# Side-chain replacements in a minibinder against ribosomal-protein-alanine N-acetyltransferase

The target was a ribosomal-protein-alanine N-acetyltransferase from Pseudomonadota.

Target sequence: MRWPDDHVWFSKTRFDVESMLETERLILRQARRADIPELFEFLGDPVAMQHTHSDRTLRECQRRVMVHEWRRRRDGCAPWVVIRREDRRIIGWGGLYEDPFDPGWDFEVGYYFRPEVWGKGYASELVNAALSCADDQLKLPEVWAMAHPDNGGSRRVLEKAGFEFMRHLHDRNRLLFRRLRPFAVS

Starting binder sequence: GEREIQRVFRRDLRREVERRRFEEVIIEELMIFAFDGLLILVAVVVLERRDRRGRIRRFFFVVIVFRLEDGSGDYDFHLQEVPDDNERRR

Computed backbone of the complex, before any changes:
């Protein structure tokens, strides 16, 4: 059994970026510890998460959210808590990120919303905000996304935002999309 | 704070390594930070062992340790297996 030396392994990396944006109907901000129970209401719901992983416990949800917040410190982006301005309710979690739990896909856009708000254009609003950050702040040449084949709503959202279908990832049963940064800065 | 969470990380990871009969530990990344009243350690770890044919098998993990900054409560240690990065873009 080989173990690393104690003094070699501690590294403090601080990338202190607070992100808060407003759109027509949404507030998009960094997660807080106090948000976890409300996020868990849908991130832990197998119906809401029927095409992907659902968290089994509040603590699992906390871990997932906090690991993404760790990546925000490095990357300058991570999923936002999505708040509906009208009633201040948390309705989603998503945005631009590199997934620490599924590495190797570079920066991608993904999102999860409460089922009762599906089909109301909130996902498009979020995706457009994420792409503006990718284009203007991070200056990413390309952004990726995946959608379950049975999730026609997500495919339409991605296509409207300028994503092009690339291929079917059969090993994970996902459609892969890519969006190139526009030539002219918006 | 930070020295204690590192000791918990090593103790609990060693326990899991021994329980699962891994033979080698590689820590690729480790960061300790505070977030909204929590002290958090995150590490990217590769664990190796030989299979029945003697081939080295590599398993990739994110390790997470949490506790309240005020020292109340227990540490929460979790070892989360993740897919190998090299197999994503095919």
């Amino acid at each position: 059994m080989r173990w690393p030396d104690d003094h070699v392994w501690f590294s403090k990396t601080r990338f202190d970026v607070e992100s808060m944006l407003e759109t027509e109907r949404l507030i998009l901000r960094q997660a807080r510890r106090a948000d976890i129970p409300e996020l868990f209401e849908f991130l832990g719901d197998p119906v809401a998460m029927q095409h992907t992983h659902s968290d089994r416990t509040l603590r699992e949800c906390q871990r997932r959210v906090m690991v993404h917040e760790w990546r925000r410190r490095r990357d300058g982006c991570a999923p936002w808590v999505v708040i509906r301005r009208e009633d201040r309710r948390i309705i989603g979690w998503g945005g631009l990120y590199e997934d620490p739990f599924d590495p190797g896909w570079d920066f991608e856009v993904g999102y999860y919303f409460r089922p009762e708000v599906w089909g109301k254009g909130y996902a498009s609003e979020l995706v457009n905000a994420a792409l503006s950050c990718a284009d203007d702040q991070l200056k990413l040449p390309e952004v990726w996304a995946m959608a379950h084949p049975d999730n026609g709503g997500s495919r339409r959202v991605l296509e409207k935002a300028g994503f092009e279908f690339m291929r079917h990832l059969h090993d994970r049963n996902r459609l892969l999309f890519r969006r190139l940064r526009p030539f002219a800065v918006s | 704070g930070e020295r204690e969470i590192q000791r918990v990380f090593r103790r609990d990871l060693r326990r899991e390594v021994e329980r699962r009969r891994f033979e080698e530990v590689i820590i690729e990344e480790l960061m300790i930070f505070a977030f909204d009243g929590l002290l958090i350690l995150v590490a990217v770890v590769v664990l190796e062992r030989r299979d029945r044919r003697g081939r080295i098998r590599r398993f990739f993990f994110v390790v997470i340790v949490f506790r309240l900054e005020d020292g109340s409560g227990d540490y929460d240690f979790h070892l989360q297996e993740v897919p190998d990065d090299n197999e994503r873009r095919r």

All structures and outcomes described here were predicted by a structural model and remain unverified by experiment.

## 1. R10Y

The R10Y variant was compared with the starting design, the initial baseline, and its predicted binding was far worse. In the binder's first helix, R10 had formed a salt bridge with target D6. Tyrosine removed the charge and added a bulky ring, but the variant could not be placed reliably on the target, so the cause remained uncertain.

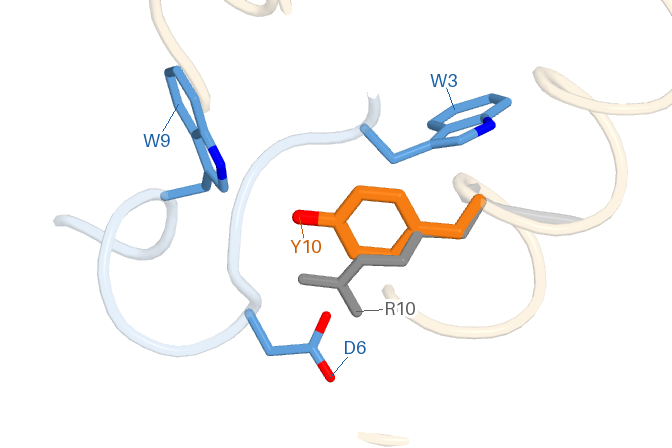
R10Y laid onto the earlier design's pose near target W3, D6 and W9, with the old side chain gray, the new one orange and target residues blue. Here and below, any dashes link polar atoms that lie close in one sampled model; the description keeps to bonds found in a majority of the models.

## 2. R89Q

Under R89Q, the modelled interface became neither appreciably stronger nor weaker, and the baseline stood. Binder loop residue R89 had made a salt bridge with target D106 and a hydrogen bond to the backbone of target G104. Glutamine instead bonded through its backbone to target R167, while binder E23 and V25 gained backbone hydrogen bonds with target R2. These gains may have offset the losses.

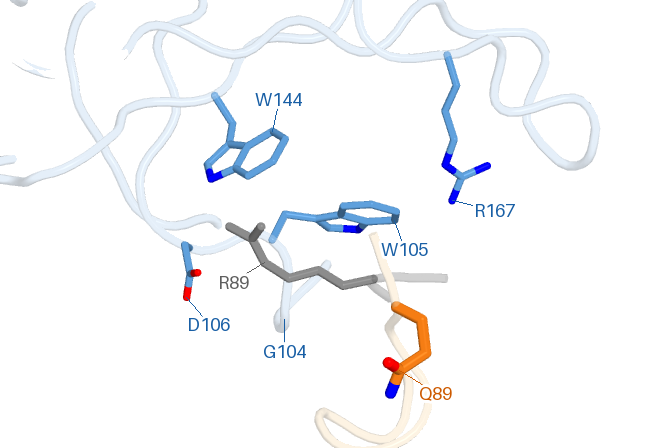
R89Q with target G104, W105, D106, W144 and R167.

## 3. I40V

With I40V introduced, predicted affinity rose sharply, and the variant became the baseline. Isoleucine and the smaller valine both touched target M66 from the binder's second strand, so the local contact did not explain the gain. Elsewhere, binder E23 and V25 gained backbone hydrogen bonds with target R2, while salt bridges from binder R10 to target D6 and binder E29 to target R71 disappeared. The shorter side chain may have let the sheet settle more favorably.

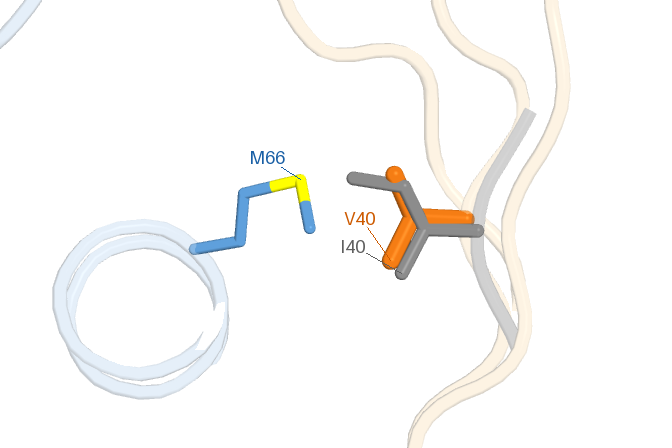
I40V beside target M66.

## 4. D76N

Set against the new baseline, D76N was predicted to bind far worse. In the binder's fourth strand, D76 had formed salt bridges with target R59 and R63, whereas asparagine made only a hydrogen bond to R59. Because the two side chains are similar in size, the negative charge was probably what suited this arginine-rich target helix.

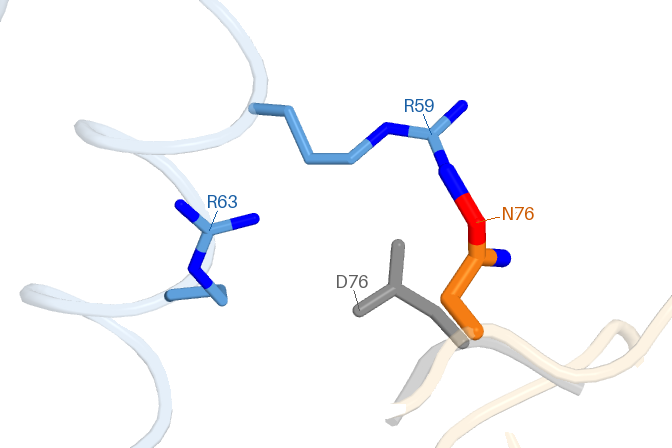
D76N with target R59 and R63.

## 5. V82L

Under V82L, the computed interface became much weaker. Valine, in the loop after the binder's fourth strand, had rested against target F101 and P103. Leucine kept only F101, and binder D85 also lost touch with target P103, suggesting that the longer side chain displaced the loop.

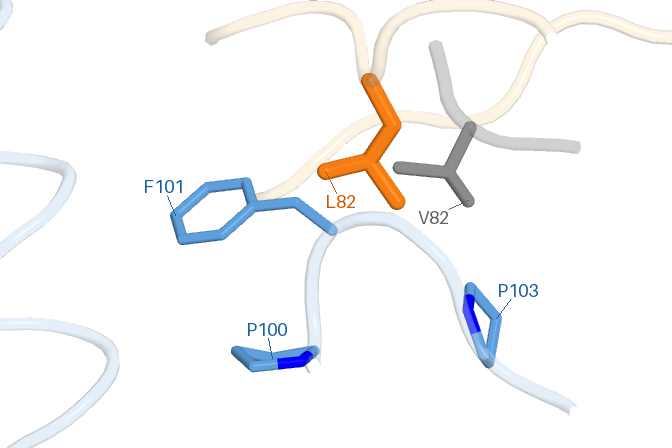
V82L with target P100, F101 and P103.

## 6. D85P

With D85P introduced, predicted affinity rose, and the replacement joined I40V in the baseline. Both residues at this binder loop position lay against target P103. Proline may have helped by stiffening the loop and offering a nonpolar ring to the target's own proline. The gain came although binder R90 lost its salt bridge with target D106 and its contact with target W144.

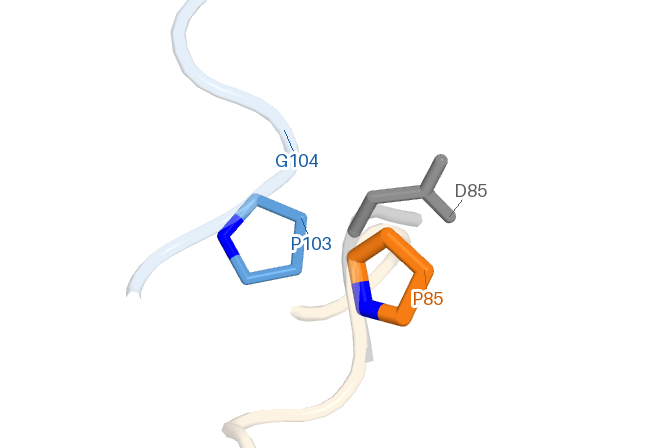
D85P with target P103 and G104.

## 7. V82M

The V82M variant was assessed against the baseline, and its modelled binding was worse. Methionine preserved the binder loop's contacts with target F101 and P103, so the contacts offered no explanation. Taken with V82L, the result suggested that compact valine fitted here better than longer hydrophobic side chains.

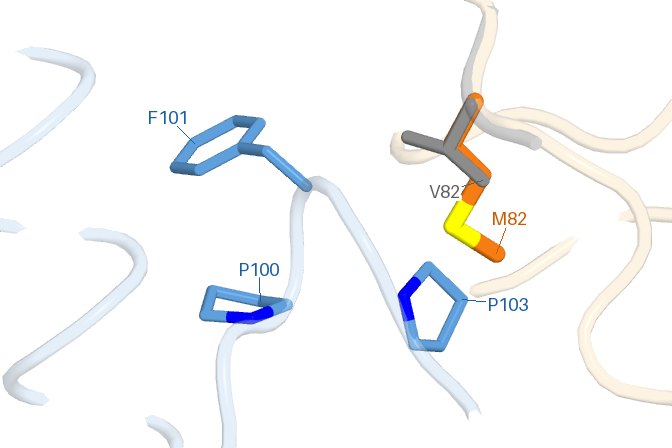
V82M with target P100, F101 and P103.

## 8. H78Q

Under H78Q, the predicted interface became weaker. Histidine in the binder's fourth strand had lain against target R63. Glutamine kept that contact, added a hydrogen bond to it and reached target R59, but neighboring binder D76 lost its salt bridge with R63. The new interactions may have been a poor exchange for that charge pair, consistent with D76N.

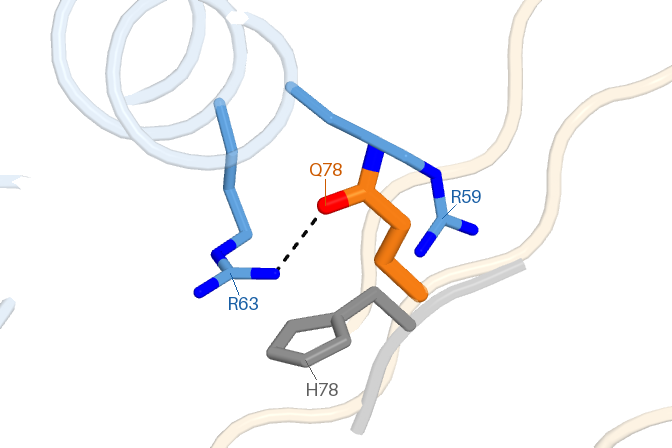
H78Q with target R59 and R63.

## 9. Q80L

With Q80L introduced, computed affinity rose, and the replacement was carried forward with I40V and D85P. Glutamine and leucine both met target F101 from the binder's fourth strand, but a nonpolar side chain probably suited the aromatic ring better. Binder F33, F66 and L68 also gained contacts with target E69, R63 and R59, respectively, although binder E29 and V42 lost theirs with target W70 and V67.

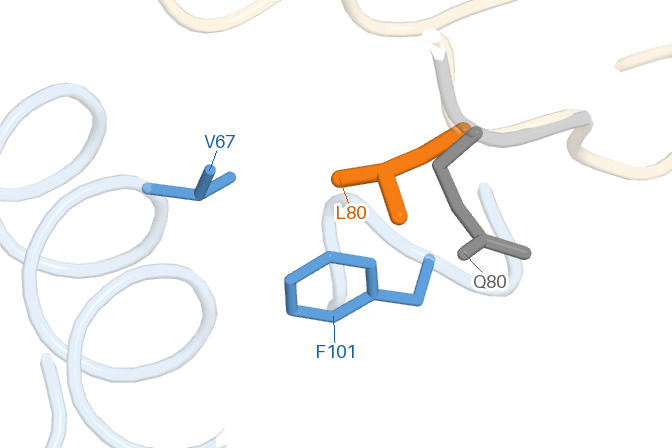
Q80L with target V67 and F101.

## 10. R14W

Compared with this baseline, R14W was predicted to bind far worse. R14, in the binder's first helix, had rested against target W3, and arginine can pair favorably with an aromatic ring. Tryptophan may have fitted poorly there, but the model yielded no dependable arrangement of the complex from which to judge.

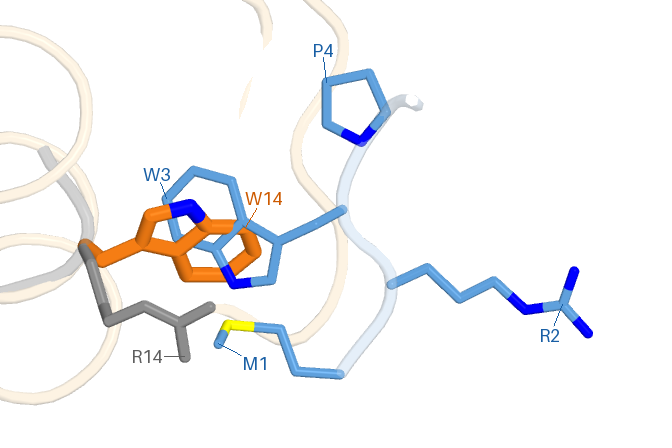
R14W laid onto the earlier design's pose near target M1, R2, W3 and P4.

## 11. P85D

Under P85D, the modelled interface became much weaker. The restored aspartate in the binder loop still touched target P103, but binder F66 and L68 lost contacts with target Q62 and R59, and binder E69 lost its salt bridge with target R33. This reversal supported the earlier preference for proline, whose rigidity may have helped seat more distant parts of the binder.

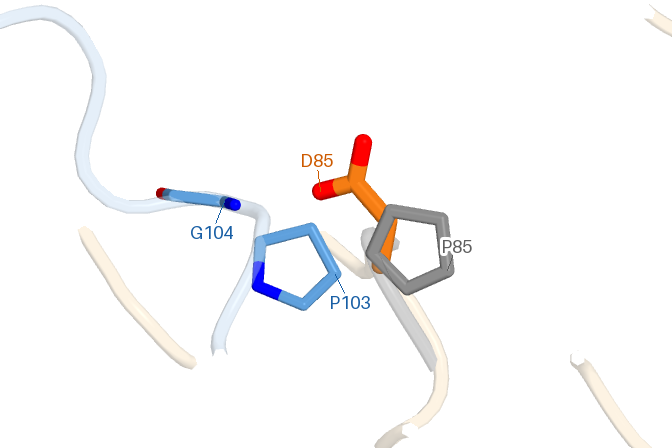
P85D with target P103 and G104.

## 12. V62L

With V62L introduced, predicted affinity fell. Valine in the binder's third strand had contacted target V67, whereas leucine reached target W70, P100 and F101 instead. Nearby, binder I64 lost contact with target M66. The longer side chain may have found its new partners at the expense of a close fit between the sheet and the target helix.

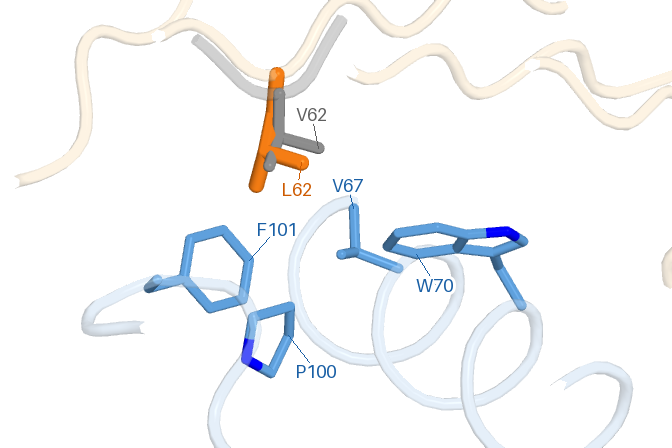
V62L with target V67, W70, P100 and F101.

## 13. L80S

The L80S variant was weighed against the baseline, and its computed binding was worse. Serine still touched target F101 from the fourth strand, but the contacts that binder F33 and L68 had gained with Q80L disappeared. Both polar residues tried here ranked below leucine, suggesting that F101 favored a substantial hydrophobic partner.

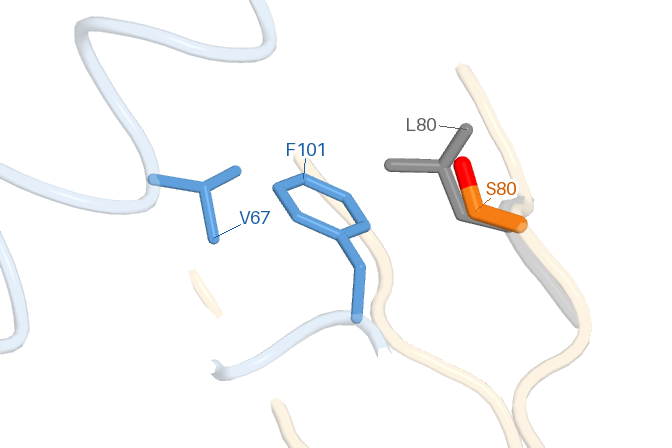
L80S with target V67 and F101.

## 14. L30A

Under L30A, the predicted strength of the interface stayed about the same, and the baseline kept leucine. In the binder's first strand, L30 had contacted target W9 and F10 and paired with the backbone of target S11. Alanine lost W9 but retained F10 and the backbone pairing, while binder L41 also came against F10. The backbone may therefore have mattered more here than side-chain bulk.

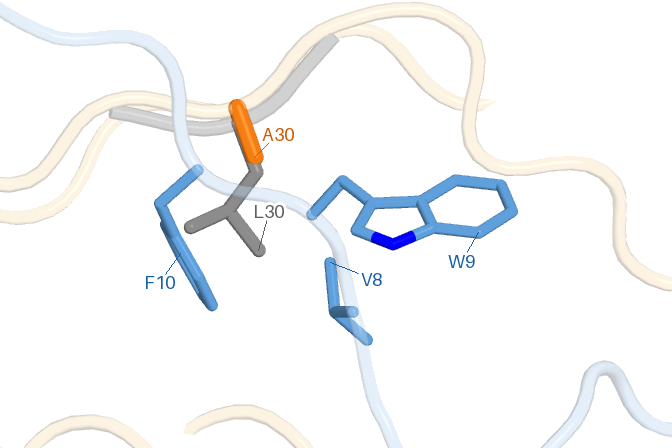
L30A with target V8, W9 and F10.

## 15. R14A

With R14A introduced, expected affinity fell sharply. From the binder helix, alanine scarcely reached target W3, against which arginine had lain. Binder E23 also lost its backbone hydrogen bond with target R2, and binder E24 its packing against that residue. Together with R14W, this suggested that arginine's long, flexible, charged side chain helped hold the target's N-terminus.

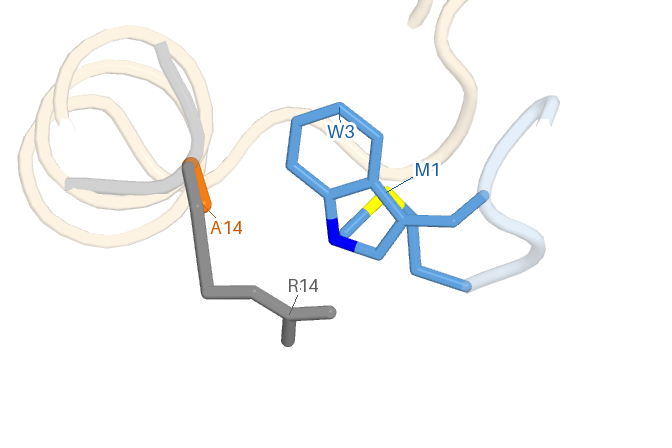
R14A with target M1 and W3.

## The final design and the target's preferences

The best design carried I40V, D85P and Q80L. It was predicted to bind far better than the start, and its interface was modelled with confidence.

Final binder sequence: GEREIQRVFRRDLRREVERRRFEEVIIEELMIFAFDGLLVLVAVVVLERRDRRGRIRRFFFVVIVFRLEDGSGDYDFHLLEVPDPNERRR

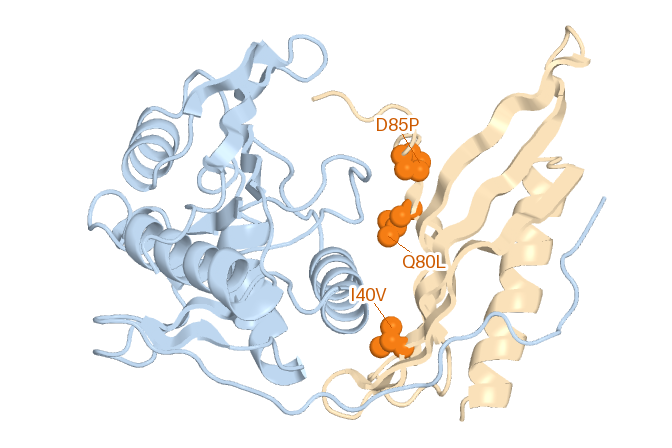
The final complex, with the target pale blue, the binder pale orange and side chains that differ from the start as orange spheres.

Along the target helix bearing R59, R63, M66 and V67, the predictions favored a negative charge at binder position 76, histidine over glutamine at 78, and compact valines at 40 and 62. Against target F101 and P103, they favored a nonpolar binder surface of L80, V82 and P85. Near target W3 and D6, they favored keeping binder R14 and, on less direct evidence, R10. Binder M31, F33, F35, I64 and F66 also lined the modelled interface but were never varied, while positions 30 and 89 tolerated the replacements tried.

In the binder, the predictions argued against neutralizing position 76, lengthening 62 or 82, placing polar residues at 80 or aspartate at 85, trading R10 or R14 for an aromatic residue, and truncating R14.